# Tuning a minibinder against a Streptococcus suis YlbF family regulator

The target is a YlbF family regulator from Streptococcus suis.

Target sequence: MELWKDAIYEVLRTFKSSDLMANYTLTLEAVKNDLKSKQLLDDYRRMGIDIRRREQFNKFVSEEEYRIYNEAAENLSQDNILTKFLEYDNQMVDFIEHLDKAIRNCIKEEFTTVYGDNQEQ

Starting binder: GVEELAEALGVDAEDLEEFLDSLEETAEELREQGASPEEIYEALKEMVDEFVDENGIDLEEDPLARAIIYLILLAMAIAIRQ

In silico complex, binder last:
């Protein structure tokens, strides 16, 4: 246990040097430095958060609001700076999902054996 | 090292290093008390959640910060299981 801090630094050092980290950071900075791209992304994300929250609480979202949100998504896909960023943003999301699964498996011991703790062969 | 990760999270590097040290100390205390791996992980995750909140880290809108936090959690889970 006393050496697990060193393990954290090692894992983080490896992630920091990864192509995914480098490309995500580079493309994000490109978005931040372009006023149009930044506004498109910010607007899209805020609309998405608002819609998801209203759906979660069973509140009404009009067809016009969905149409505006879908139009914003299309505008994002046509922006060259955002398209490159979103490629790596999607890879980051996928990576995070794999990390979450790995954490759950590690704590629950699902991969300590091929057949888990139920001991079937 | 820690400086680059602290910059990515938007926190003071000394604060991050002290925080990581406190996770290790807490894990060792709980292990000595006979806590299970799951009990240790839940306690440390609560400390991580508090650190994130105290430092204003927006995990929902900053996937890079979220990935770094999840890597810390994964490293903790692996270390606890050893």
């Amino acid at each position: 246990m006393e050496l697990w801090k060193d393990a954290i630094y090692e894992v983080l050092r490896t992630f920091k040097s990864s192509d995914l980290m480098a490309n995500y950071t580079l493309t994000l900075e490109a978005v931040k430095n372009d006023l149009k791209s930044k506004q498109l992304l910010d607007d899209y994300r805020r609309m998405g958060i608002d819609i998801r929250r209203r759906e979660q609480f069973n509140k009404f979202v009009s067809e016009e609001e969905y149409r505006i949100y879908n139009e914003a998504a299309e505008n994002l896909s046509q922006d060259n700076i955002l398209t490159k960023f979103l490629e790596y943003d999607n890879q980051m999301v996928d990576f995070i999902e794999h990390l979450d699964k790995a954490i759950r498996n590690c704590i629950k011991e699902e991969f300590t054996t091929v057949y888990g703790d139920n001991q079937e062969q | 090292g820690v400086e680059e990760l602290a910059e990515a999270l938007g926190v003071d590097a000394e604060d991050l290093e002290e925080f990581l040290d406190s996770l290790e100390e807490t894990a060792e205390e709980l292990r000595e008390q006979g806590a299970s791996p799951e009990e240790i992980y839940e306690a440390l995750k609560e400390m991580v959640d508090e650190f994130v909140d105290e430092n204003g880290i927006d995990l929902e809108e900053d996937p890079l910060a979220r990935a770094i936090i999840y890597l810390i959690l994964l490293a903790m889970a692996i270390a606890i299981r050893q």

All structures and changes in binding described here come from a computer model that assesses predicted interfaces, and none has been measured.

## 1. Can lysine stand in for Leu74?

L74K is predicted to be strongly deleterious relative to the starting binder, our first reference. Leu74, on the binder's fourth helix, rests against the target's Ala102 and Ile103. With lysine, the model cannot settle on a reliable complex, probably because a charge is costly to bury against these nonpolar residues.

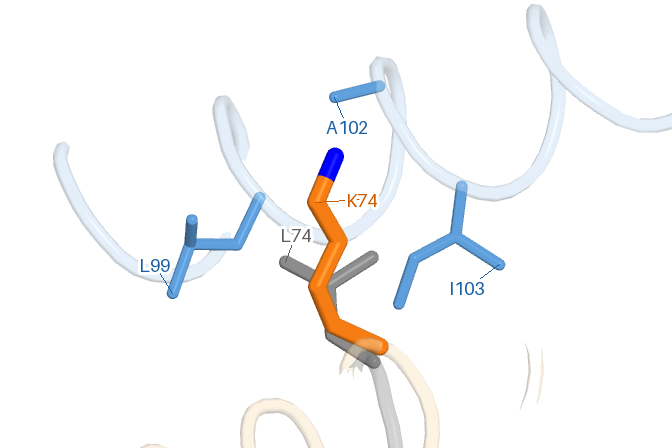
L74K near target Leu99, Ala102 and Ile103, with the old side chain in gray, the new one in orange and target residues in blue. These views use one predicted model apiece and draw its polar contacts as dashes; the text follows the consensus of the predictions, so the two can differ.

## 2. What does tyrosine do at position 71?

L71Y is predicted to impair binding. Leu71, also on helix 4, nestles among the target's Val11, Leu12, Phe15, Phe95 and Leu99. The mutant's placement is uncertain, but a rigid ring with a polar tip plausibly fits this hydrophobic pocket poorly.

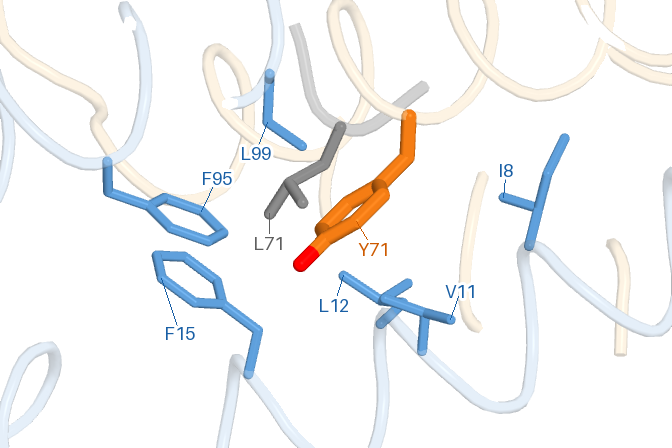
L71Y among target Ile8, Val11, Leu12, Phe15, Phe95 and Leu99.

## 3. How does methionine compare with Leu64?

L64M is predicted to be neutral. Near the start of helix 4, leucine touches the target's Phe15 and Met21, while methionine keeps only Met21. Gains elsewhere, including binder Ile68 meeting target Leu12, may offset the loss.

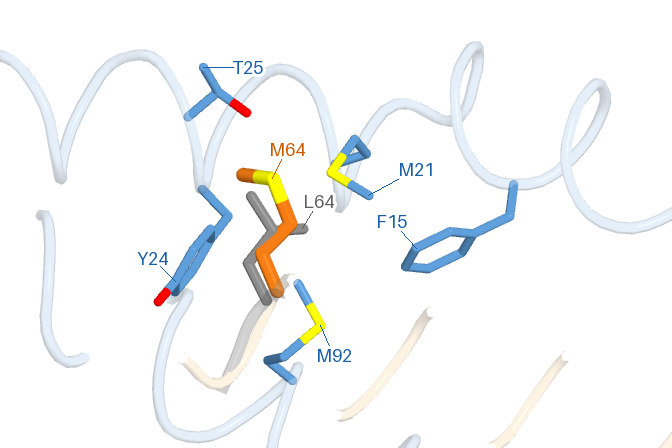
L64M with target Phe15, Met21, Tyr24, Thr25 and Met92.

## 4. What happens when Arg81 becomes isoleucine?

With R81I, predicted affinity is lower. At the end of helix 4, Arg81 hydrogen-bonds to the backbone of the target's Cys106 and Ile107 and forms a salt bridge with Glu109. Isoleucine merely lies against Cys106 and Glu110. Binder Leu71 also loses target Phe95, so the cost could come from shifted packing as well as from the local change.

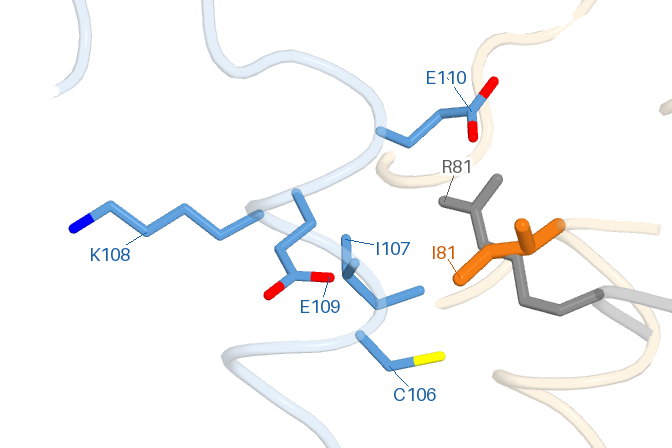
R81I beside the target stretch from Cys106 to Glu110.

## 5. Does the size of residue 70 matter?

Y70V is predicted to be deleterious. From helix 4, the tyrosine spans the target's Ile96, Leu99 and Asp100, whereas valine reaches only Leu99. The neighboring binder Leu71 also loses target Phe95. Valine seems too short to cover this stretch of helix.

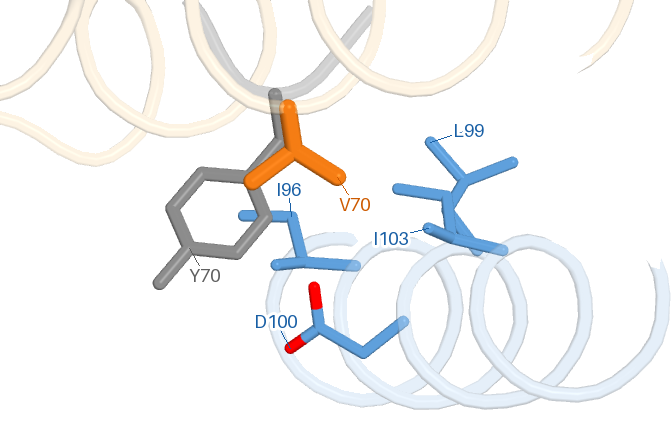
Y70V facing target Ile96, Leu99, Asp100 and Ile103.

## 6. How does a ring fare at position 64?

L64Y leaves predicted affinity about the same. Tyrosine keeps leucine's contacts with the target's Phe15 and Met21 and adds Leu12 and Lys16. Meanwhile, binder Leu71 and Ile72 both lose target Leu12, so the ring appears to redistribute packing with no net gain.

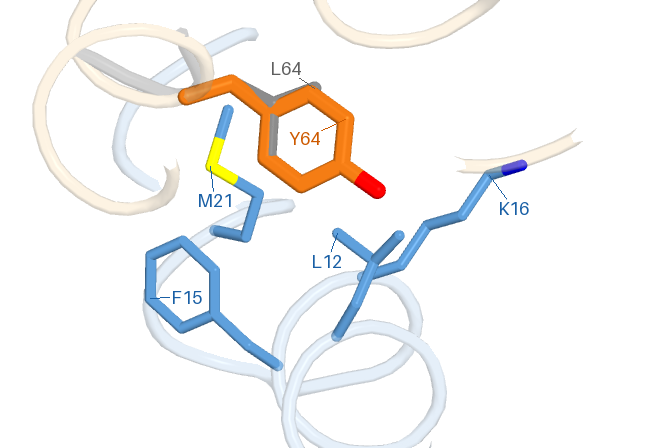
L64Y with target Leu12, Phe15, Lys16 and Met21, the old binder superimposed on the new pose.

## 7. Acid or amide at position 24?

E24Q is predicted to improve binding, and this mutant becomes the reference. On helix 2, Glu24 leans on the target's Trp4. Glutamine keeps that contact, adds Glu2 and hydrogen-bonds to the backbone of Lys5. The amide can donate a hydrogen bond where a carboxylate cannot, and removing a negative charge near Glu2 may also help.

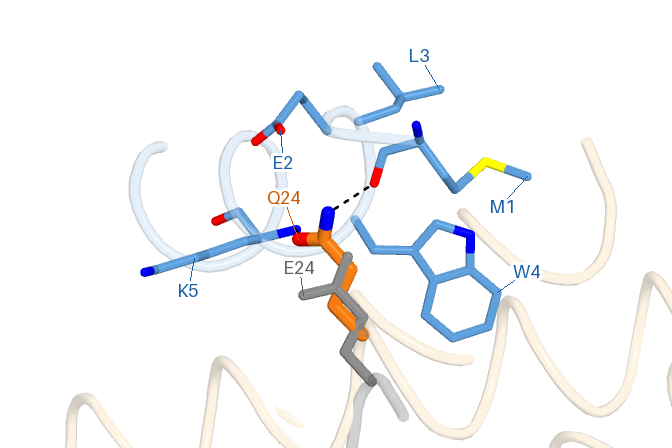
E24Q beside target Met1, Glu2, Leu3, Trp4 and Lys5.

## 8. What does valine change at position 75?

A75V is predicted to be beneficial and is carried forward with Gln24. Alanine, on helix 4, touches only the target's Ile8, while valine also reaches Ala7 and Val11. Nearby, binder Ile72 gains target Ile8 and binder Met76 regains target Trp4. The extra methyl groups likely fill spare room against the target's first helix.

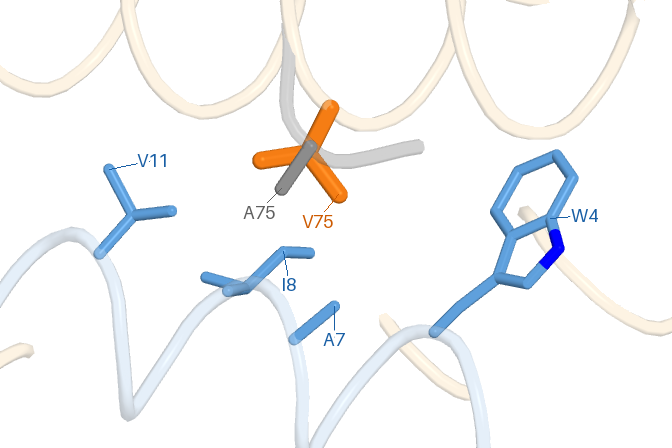
A75V against target Trp4, Ala7, Ile8 and Val11.

## 9. Proline or threonine at the start of helix 4?

For P63T, predicted affinity is higher, so Thr63 joins Gln24 and Val75 in the reference. Proline sits against the target's Met92. Threonine keeps that contact, adds Tyr24 and hydrogen-bonds to Asp89, which its hydroxyl is well suited to do. A salt bridge also appears between binder Glu61 and target Arg45, suggesting that the adjoining loop settles differently.

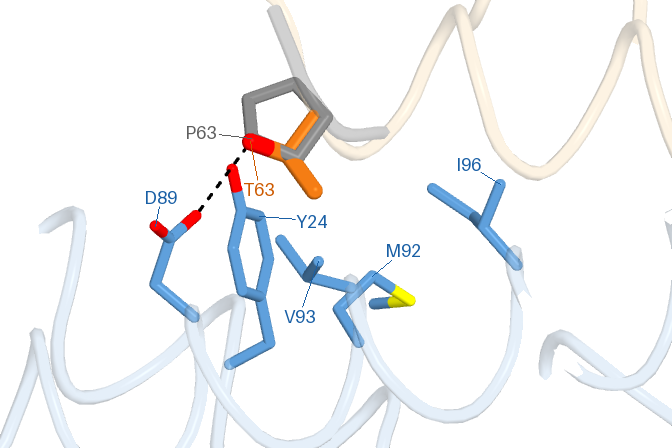
P63T with target Tyr24, Asp89, Met92, Val93 and Ile96.

## 10. What comes of phenylalanine at position 23?

L23F is predicted to impair binding. Leu23, on helix 2, only grazes the target's Trp4, and phenylalanine makes no consistent contact with the target. Binder Gln24 loses its backbone hydrogen bond, which in this reference goes to target Trp4, and binder Asp21 stops resting against target Lys5. The effect is probably indirect, with the larger ring nudging helix 2.

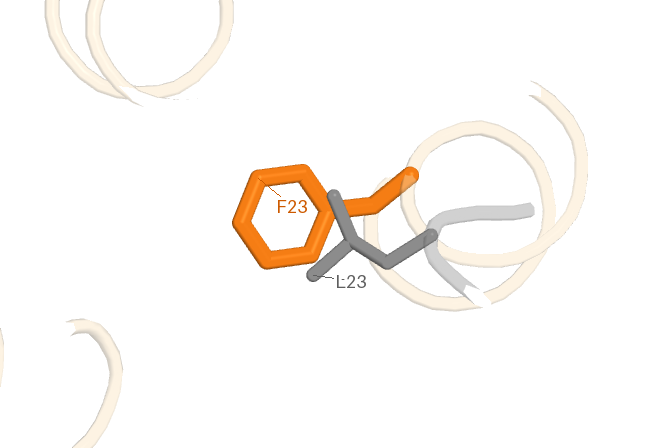
L23F, with no target residue near enough to be drawn.

## 11. What if position 75 returns to alanine?

V75A is predicted to be deleterious, so valine stays. Alanine retains the target's Ile8 but gives up Ala7 and Val11, and binder Ile68 loses target Leu12. The reversal supports the idea that valine fills useful space, now with Thr63 also present.

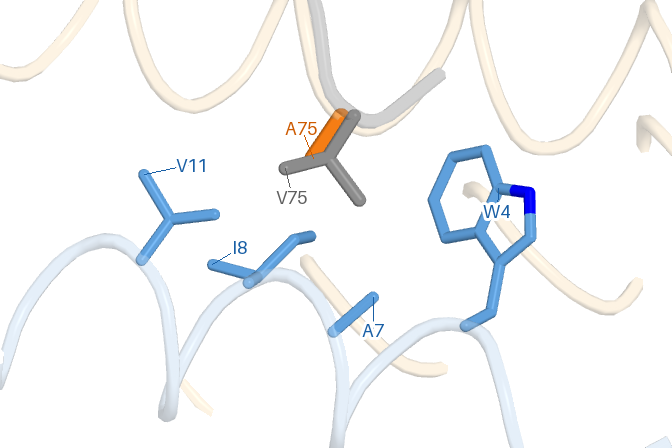
V75A facing target Trp4, Ala7, Ile8 and Val11.

## 12. How does tyrosine compare with Met76?

M76Y makes little difference to predicted binding. Methionine, on helix 4, lies against the target's Trp4, and tyrosine touches both Trp4 and Ile8. Binder Leu44 loses its own contact with that tryptophan, which may cancel the gain.

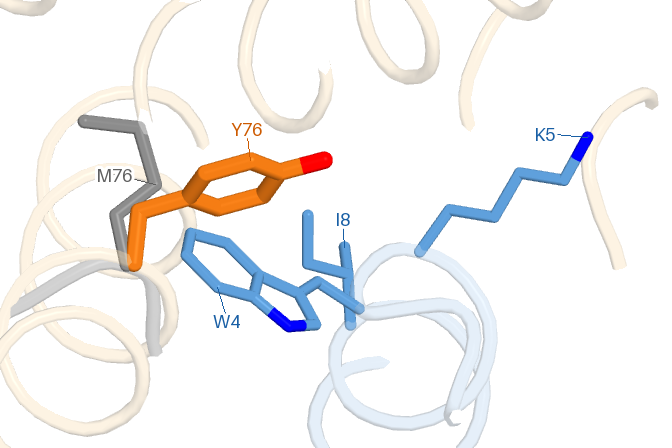
M76Y near target Trp4, Lys5 and Ile8.

## 13. Valine or leucine at position 2?

V2L is predicted to be neutral. At the start of helix 1, either side chain rests on the target's Tyr9. Valine apparently supplies enough nonpolar surface already.

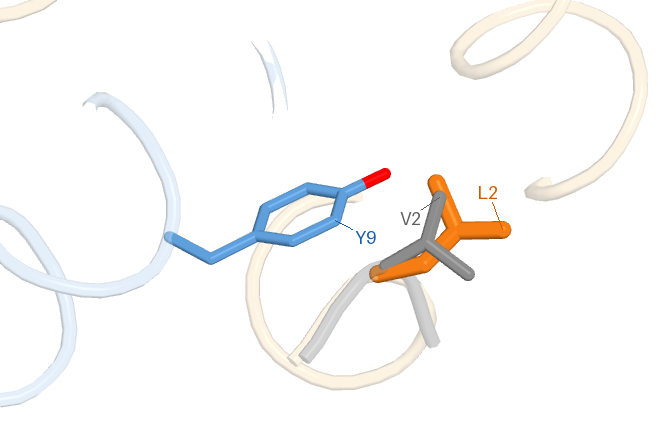
V2L beside target Tyr9.

## 14. Can arginine replace Ile72?

With I72R, predicted affinity is far lower. Ile72, on helix 4, sits against the target's Ile8, and the mutant yields no trustworthy arrangement of the two proteins. As at position 74, the likely problem is a long, charged side chain on a hydrophobic face.

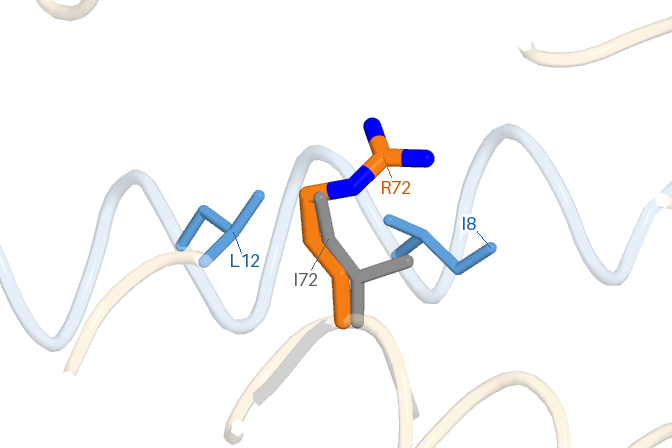
I72R near target Ile8 and Leu12.

## 15. How much does the charge of Glu61 count?

E61Q leaves predicted affinity essentially unchanged. In the loop before helix 4, Glu61 touches the target's Arg45 and Ile49 and pairs with the arginine's charge. Glutamine keeps both contacts without the salt bridge, which therefore seems to contribute little, perhaps because water competes for the charges.

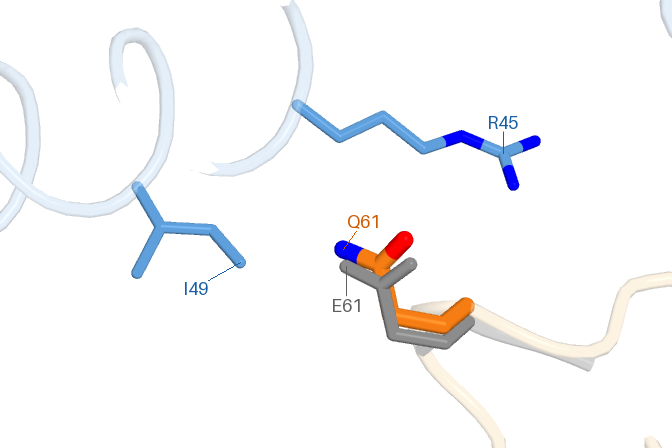
E61Q with target Arg45 and Ile49.

## 16. What does trimming Glu38 do?

E38A is predicted to be neutral. Glu38, on helix 3, leans on the target's Ile107, whereas alanine only brushes Glu110. Binder Arg81 also loses its hydrogen bond to the backbone of target Ile107 while gaining contact with Glu109. This edge of the interface looks adaptable.

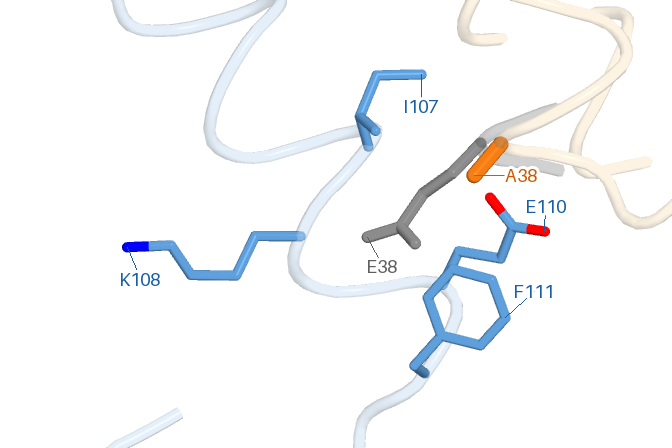
E38A near target Ile107, Lys108, Glu110 and Phe111.

## 17. And alanine at position 81?

R81A has no clear effect on predicted binding. In this reference, Arg81 still hydrogen-bonds to the backbone of the target's Cys106 and Ile107 but has no salt bridge with Glu109. Alanine scarcely reaches Cys106, so those hydrogen bonds appear dispensable. The earlier R81I penalty may reflect isoleucine's branched shape or the different reference, and the contacts do not decide between them.

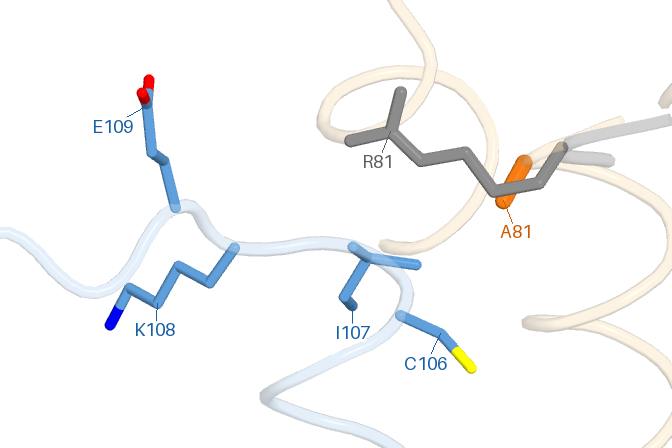
R81A beside target Cys106, Ile107, Lys108 and Glu109.

## 18. Does reversing the charge at position 4 matter?

E4R is predicted to be neutral. On helix 1, glutamate and arginine alike only skim the target's Lys16, probably too loosely for charge to count. The salt bridge between binder Glu61 and target Arg45 disappears, again without evident cost.

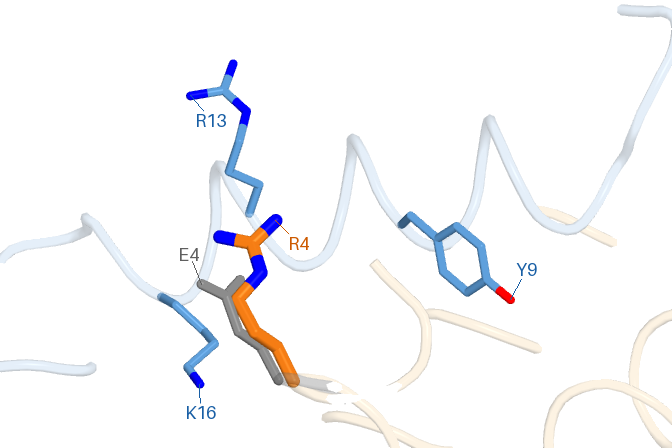
E4R near target Tyr9, Arg13 and Lys16.

## What this target wants from a binder

The best design carries E24Q, A75V and P63T. It has a confidently modelled interface and is predicted to bind far better than the starting binder.

Final binder: GVEELAEALGVDAEDLEEFLDSLQETAEELREQGASPEEIYEALKEMVDEFVDENGIDLEEDTLARAIIYLILLVMAIAIRQ

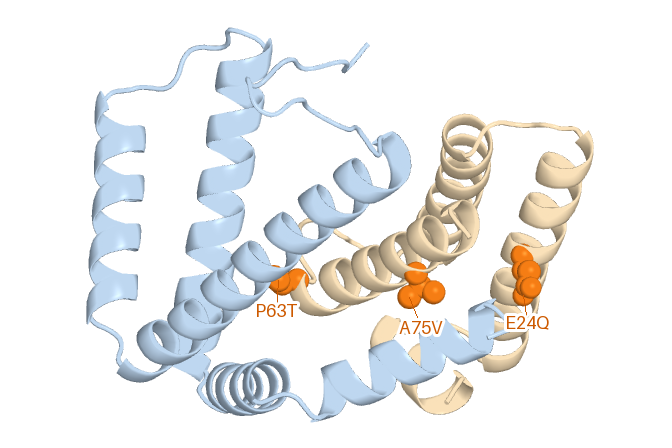
The final complex, with the target in pale blue, the binder in pale orange and the side chains that differ from the start as orange spheres.

The predictions favor a closely fitted hydrophobic face on binder helix 4. Leu71 fills the pocket lined by target Val11, Leu12, Phe15, Phe95 and Leu99. Binder Ile72 covers target Ile8, and binder Leu74 covers target Ala102 and Ile103. Position 70 does better with tyrosine's reach than with valine, and position 75 prefers valine to alanine against target Ala7, Ile8 and Val11.

Around that core, the model favors uncharged hydrogen-bond donors: binder Gln24 for the target backbone near Trp4, and binder Thr63 for target Asp89. Binder positions 2, 4, 38, 61, 64 and 76 tolerate the substitutions tried, and position 81 accepts alanine, so an extra contact or salt bridge need not raise predicted affinity.

The changes to avoid, according to the predictions, are above all positive charges at binder positions 72 and 74, followed by tyrosine at 71, phenylalanine at 23, smaller side chains at 70 and 75, and isoleucine at 81.